Designing a nanobody against a Parcubacteria nucleotidyltransferase domain

The chemical problem at this site was to cover exposed hydrocarbon while also satisfying the polar groups beside it. The target, a polymerase beta nucleotidyltransferase domain-containing protein from the Parcubacteria group, presented helical leucines and isoleucine, a strand edge, and loops bearing arginine and methionine. All structures and binding changes here came from a computational model of the interface, and none was measured.

Target sequence: MTLEELKYKTKPVFDKYRIKYAGVFGSFARGEEKKDSDMDIMIDYHRPFSLLDLIGLENALKDLLQKKVDIVTENGASKYMKSGMLKDLKVFYGSR

Starting nanobody: QVQLQESGGGLVQPGGSLRLSCAASGSISSISEMGWYRQAPGKQREQVATIYNDGDIYYADSVKGRFTISRDNAKNTVYLQMNSLKPEDTAVYYCNAVWMNRGHSTGYSWGQGTQVTVSS

Here is the predicted structure of the unmutated complex.
């Protein structure tokens, strides 16, 4: 799946949850993903954004993409890992 | 791998006060937010208050000015001070936490819940 396909498919879901931006990082962003790799997605959102919204977003993306997604929020990313995540980040929805 | 334990619920008259506590244990260094949700019988669970690691705070409109969330980092405990309680506040209150593990995945935890009943 290309980033353009990902962007097109996921736009309605991210609109619904008022997501500010979404990007892929990790092995998928570097083209190194394995068959069973989860998709690593970094997001930021407009508050309010509840835990129920996060769970709903995860479920909607899993169903849409037929693949497990690991969501990381920009606020929740540890400072030790965040620079590496941002270096690989390929934004496909919204803008940082 | 964050465990949560709520306490402080009970029966109180309208206009009264209660203070809920939620103690976190386990992999607590990566918690990015903690908060309180509630669920009344026959209703969906709803967000009440959330405190984020950057210090920002959210309150539901129905509790603004009456409820206060706070955090004691030394005890890894979040509090919900509930004043001017109304019968409509009757619910099971759940603490939650959102955390990130070293494997770059987001986790979340719910407490077991504590009953708050506001009734004459």

Numbering runs sequentially along each chain and follows no antibody scheme. Every change was made in the nanobody, on the best design so far, called the working design.

Round 1. Glu33Asp/Tyr58Lys altered a CDR1 glutamate that grazed the target's Tyr45 and a CDR2 tyrosine that lay against its Pro48. The model flagged a possible loss of affinity, and the pair was dropped. Asp33 hydrogen-bonded to the target's Asn75, but the binder's Asn53 lost a bond to that residue, so one polar contact may simply have displaced another. Lys58 still met the proline, and neither change could be blamed alone.

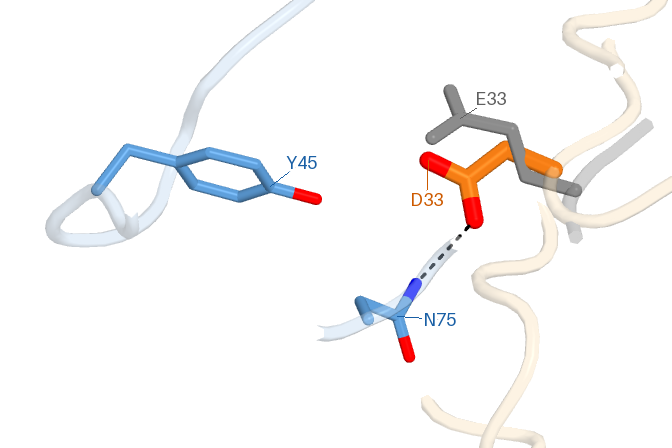
Glu33Asp beside the target's Tyr45 and Asn75, with the old side chain gray, the new one orange and target residues blue. Only one of the repeated predictions is pictured each time, with dashes for its possible hydrogen bonds; the description keeps to bonds found in a majority of the models.

Round 2. Asp54Glu/Thr106Glu replaced a CDR2 aspartate salt-bridged to the target's Arg47 and a CDR3 threonine hydrogen-bonded to the backbone of its Ile71. Predicted binding was weaker than in the working design. Glu54 kept the bridge, while Glu106 shifted to the target's Val72 and Thr73, hydrogen-bonding to the latter. The new bonds apparently did not repay the loss of the Ile71 bond and of one from the binder's Asn53 to the target's Asn75.

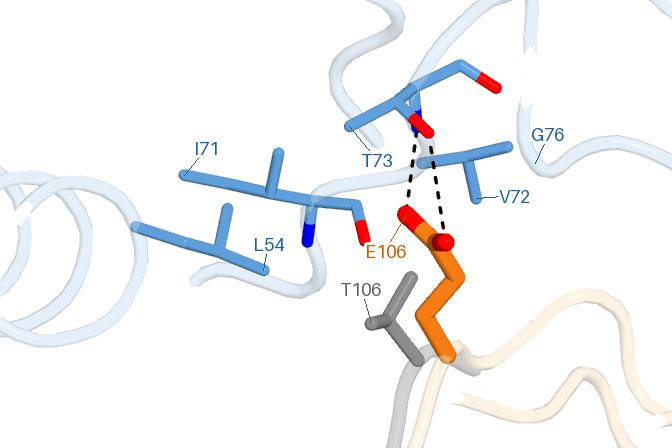
Thr106Glu near the target's Ile71, Val72 and Thr73.

Round 3. His104Tyr enlarged a CDR3 ring that rested on the target's Met81 and Met85. The modelled variant bound about as favorably as the working design and was not kept. Tyrosine met the same methionines, whose flexible side chains probably accommodated either ring.

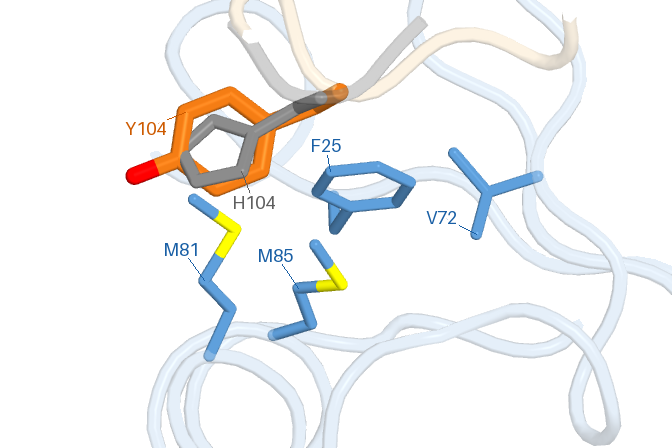
His104Tyr among the target's Phe25, Val72, Met81 and Met85.

Round 4. Asn96Phe put an aromatic ring at the base of CDR3, where asparagine touched the target's Leu51. This lowered predicted affinity. Phenylalanine still met the leucine and the binder's Ser30 gained a hydrogen bond to the backbone of target Gly76, but framework Tyr37 came away from target Ser50. The added bulk may have disturbed the seating of the nanobody.

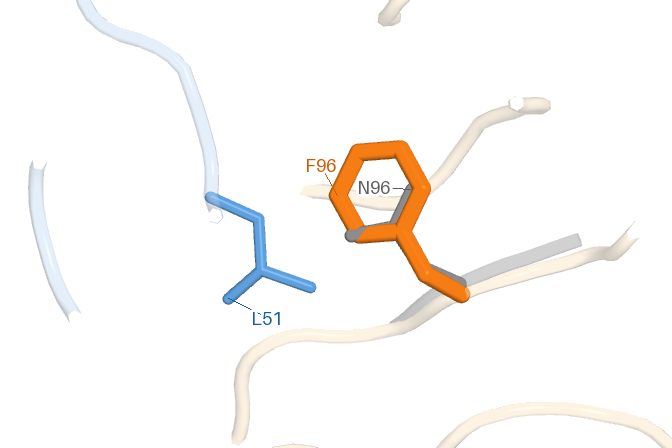
Asn96Phe beside the target's Leu51.

Round 5. Asn53Arg replaced a CDR2 residue that hydrogen-bonded to both the side chain and backbone of the target's Asn75. The calculation suggested little effect on affinity, and asparagine stayed. Arginine bonded instead to the backbone of target Gly76, while the binder's Met100 left target Met85, seemingly an even trade.

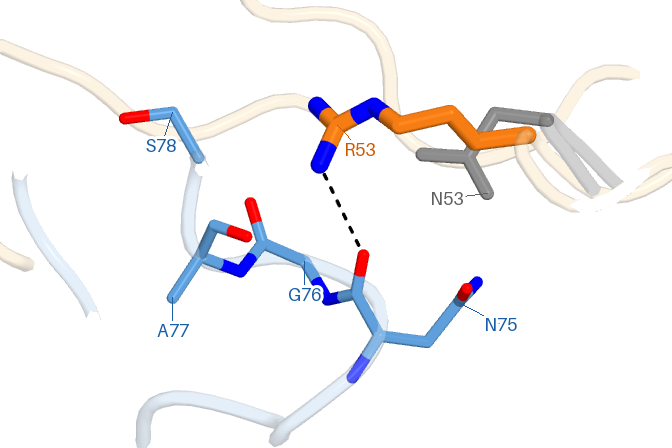
Asn53Arg near the target's Asn75, Gly76, Ala77 and Ser78.

Round 6. Ser32Thr added a methyl group to a CDR1 residue that only brushed the target's Asn75 and Gly76. Computed binding was about as strong as before, so the change was set aside. Threonine reached the target's Tyr80, but the binder's Met100 lost touch with target Ala77 and Met85, perhaps cancelling any benefit.

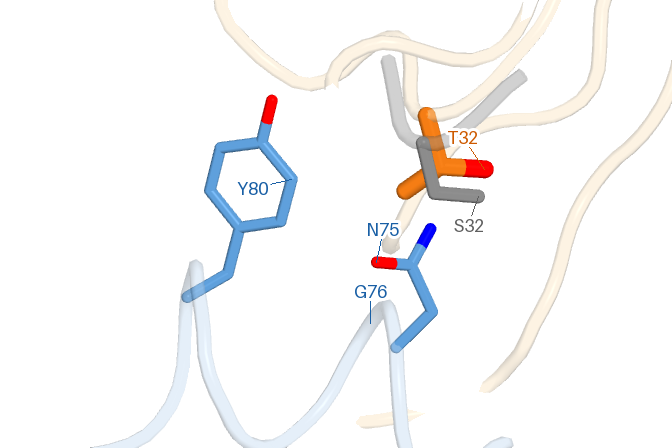
Ser32Thr with the target's Asn75, Gly76 and Tyr80.

Round 7. Asn53Thr shortened the CDR2 side chain that bonded to the target's Asn75. In the model, the variant bound much as the working design did, and it went no further. Threonine made only glancing contact, suggesting that the original hydrogen bonds were worth little more than bonds to water.

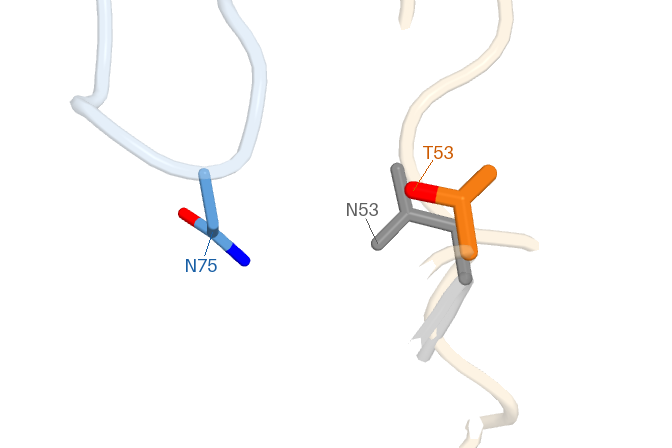
Asn53Thr beside the target's Asn75.

Round 8. Arg102Lys kept the charge on a CDR3 residue that skimmed the target's Met81. Predicted affinity was essentially unchanged, and arginine remained. Lysine found no lasting partner, as might be expected at a peripheral position.

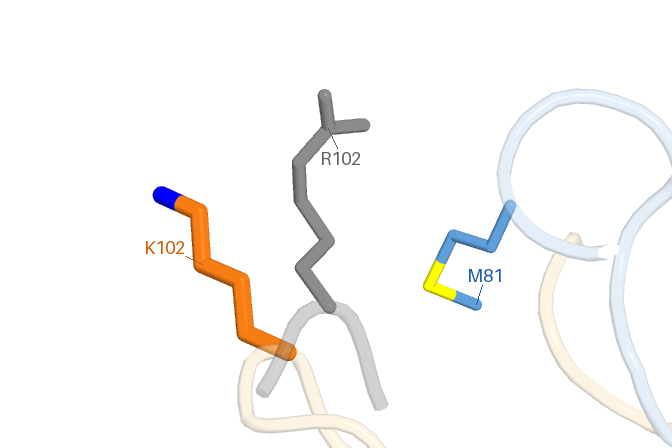
Arg102Lys near the target's Met81.

Round 9. Tyr108Thr removed a CDR3 ring that covered the target's helical Leu51 and Ile55. The model flagged a large loss of affinity. It could not place the variant reliably, so no new contacts could be read, but threonine was probably too small to cover that hydrophobic surface.

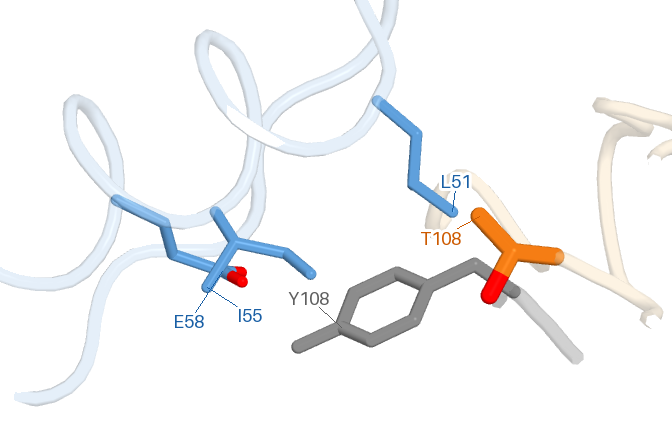
Tyr108Thr with the target's Leu51, Ile55 and Glu58.

Round 10. Asn96Leu exchanged the amide touching the target's Leu51 for a hydrocarbon of similar shape. Predicted binding was far weaker, and the docking was uncertain. Together with round 4, this suggested that the position disfavored bulky hydrophobic groups despite facing a leucine. Why leucine fared worse than phenylalanine was unexplained.

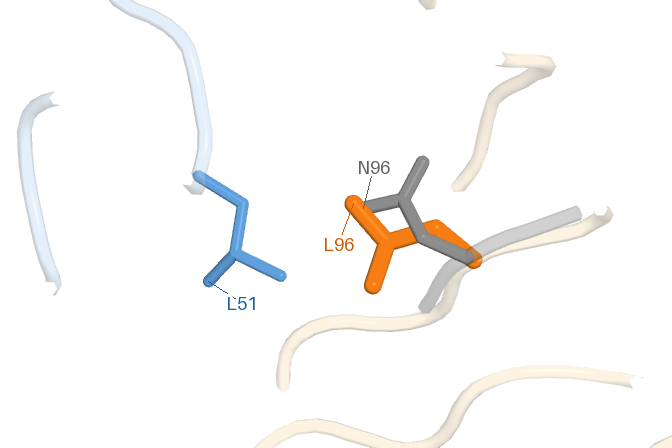
Asn96Leu beside the target's Leu51.

Round 11. Tyr108Arg put a long cation in place of the ring over the target's Leu51 and Ile55. The modelled variant bound far less favorably than the working design, with no dependable orientation. Even with the target's Glu58 nearby, length and charge seemed a poor substitute for a broad aromatic face.

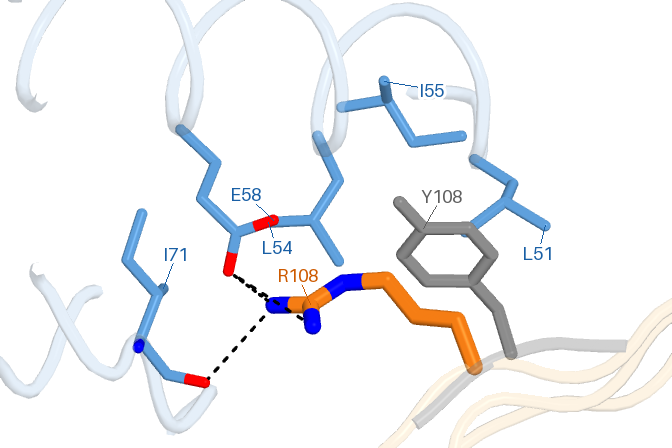
Tyr108Arg with the target's Leu51, Leu54, Ile55, Glu58 and Ile71.

Round 12. Tyr52Asp replaced a CDR2 ring that leaned on the target's Arg47. This sharply lowered predicted affinity. Asp52 made no stable contact, the binder's Asp54 and Asp56 both lost their bridges to the arginine, and its Asn53 lost a bond to target Asn75. A third carboxylate may have upset an already acidic loop.

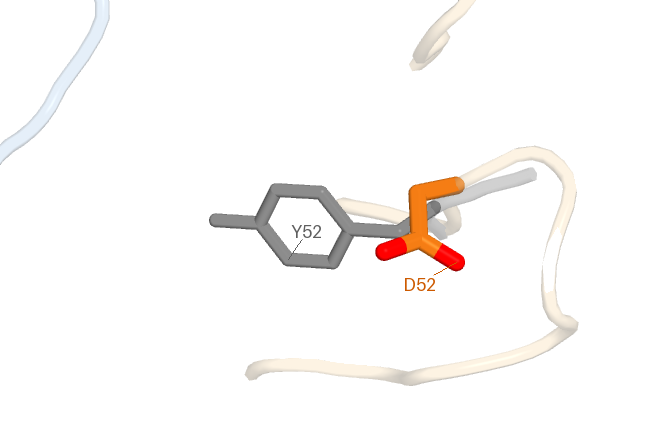
Tyr52Asp, with the previous binder superimposed on the new pose.

Round 13. Gly107Ser added a side chain at a CDR3 position with no persistent target contact. The model indicated a gain in affinity, and this variant became the working design. Serine also made no persistent contact, and the binder's Met100 left target Met85, so the contacts did not explain the gain. Serine may have restricted the loop's flexibility.

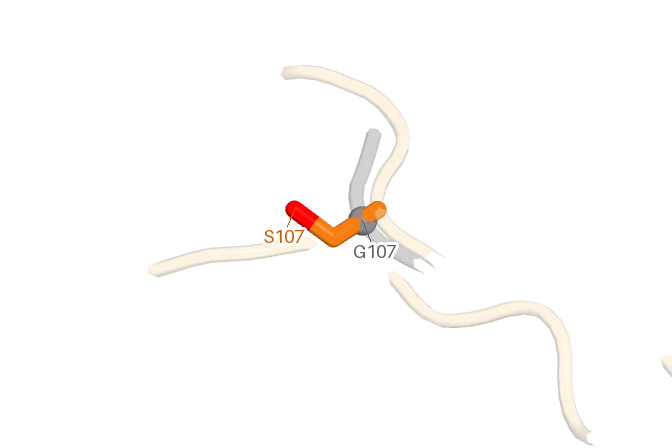
Gly107Ser in the binder's CDR3.

Round 14. Tyr52Ser/Asn96Ser shrank the residues against the target's Arg47 and Leu51, respectively. Predicted binding matched the working design closely, and the pair was not retained. Ser52 had no regular partner, Ser96 only grazed the leucine, and framework Tyr37 gained contact with it. The binder's Asp54 lost its salt bridge and its Asn53 a bond to target Asn75. Unless the changes compensated for each other, the ring was dispensable, pointing to charge as the trouble in round 12.

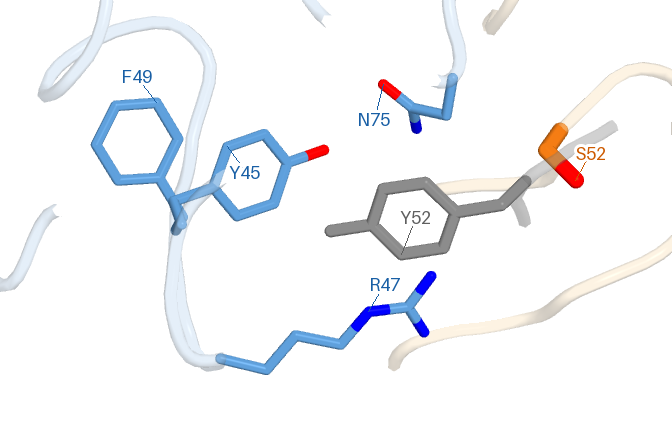
Tyr52Ser with the target's Tyr45, Arg47, Phe49 and Asn75.

Round 15. His104Phe/Tyr108Trp exchanged two CDR3 rings, the first then touching the target's Met81 and the second its Leu51 and Ile55. The modelled variant bound more favorably, and both changes were carried forward. Phe104 just brushed target Val72, whereas Trp108 spread across target Leu51, Leu54, Ile55 and Glu58. Wider coverage of the helix was a plausible cause, although neither change was tested alone.

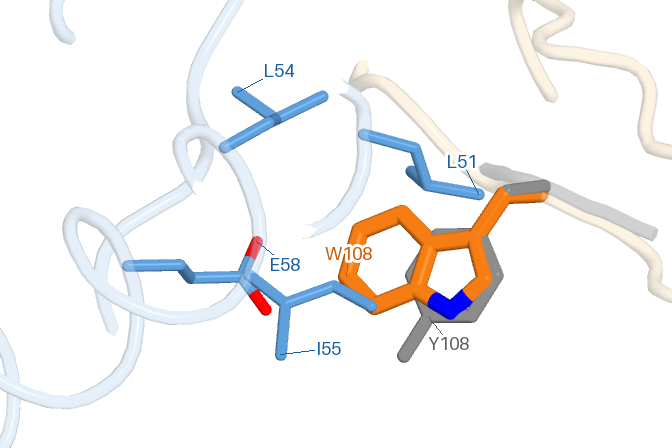
Tyr108Trp with the target's Leu51, Leu54, Ile55 and Glu58.

Round 16. Ser32Leu/Asn53Asp altered a CDR1 serine whose backbone by now bonded to the target's Asn75, and a CDR2 asparagine that no longer held a steady contact. The pair raised predicted affinity and was kept. Leu32 settled against target Gly76 and Tyr80, Asp53 bonded to target Asn75 and touched Lys79, and the binder's Met100 moved from target Ala77 to Gly76. Added nonpolar burial and an acid near lysine could both have helped.

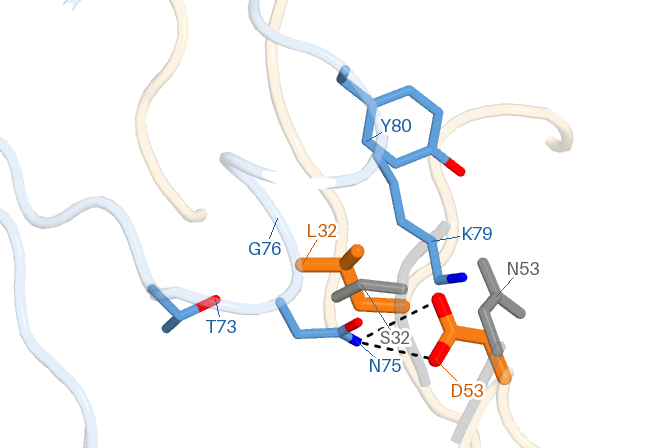
Ser32Leu/Asn53Asp with the target's Thr73, Asn75, Gly76, Lys79 and Tyr80.

The best design overall carried Ser32Leu/Asn53Asp/His104Phe/Gly107Ser/Tyr108Trp. It was predicted to bind far better than the starting nanobody, through a confidently modelled interface in which Phe104 now lay against the target's Met81 and Met85.

Final nanobody: QVQLQESGGGLVQPGGSLRLSCAASGSISSILEMGWYRQAPGKQREQVATIYDDGDIYYADSVKGRFTISRDNAKNTVYLQMNSLKPEDTAVYYCNAVWMNRGFSTSWSWGQGTQVTVSS

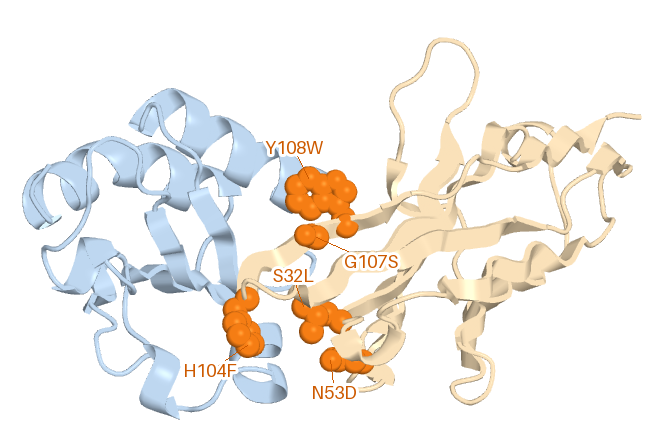
The final complex, with the target pale blue, the binder pale orange and side chains differing from the start as orange spheres.

For this target, the predictions favored above all a large aromatic at binder position 108 over the Leu51–Glu58 helix, with framework Tyr37 and Trp110 covering neighboring target residues. They also favored serine over glycine at 107. The best design held the target's strand edge at Ile71 through Thr106, its methionines through a ring at 104, and its Arg47 through Asp54 and Asp56. Leucine at 32 and aspartate at 53, tested only together, suited the target's Asn75–Tyr80 stretch. The predictions argued against a small or positively charged residue at binder position 108, an acid at 52, and bulky hydrophobic groups at 96, where small polar side chains were tolerated.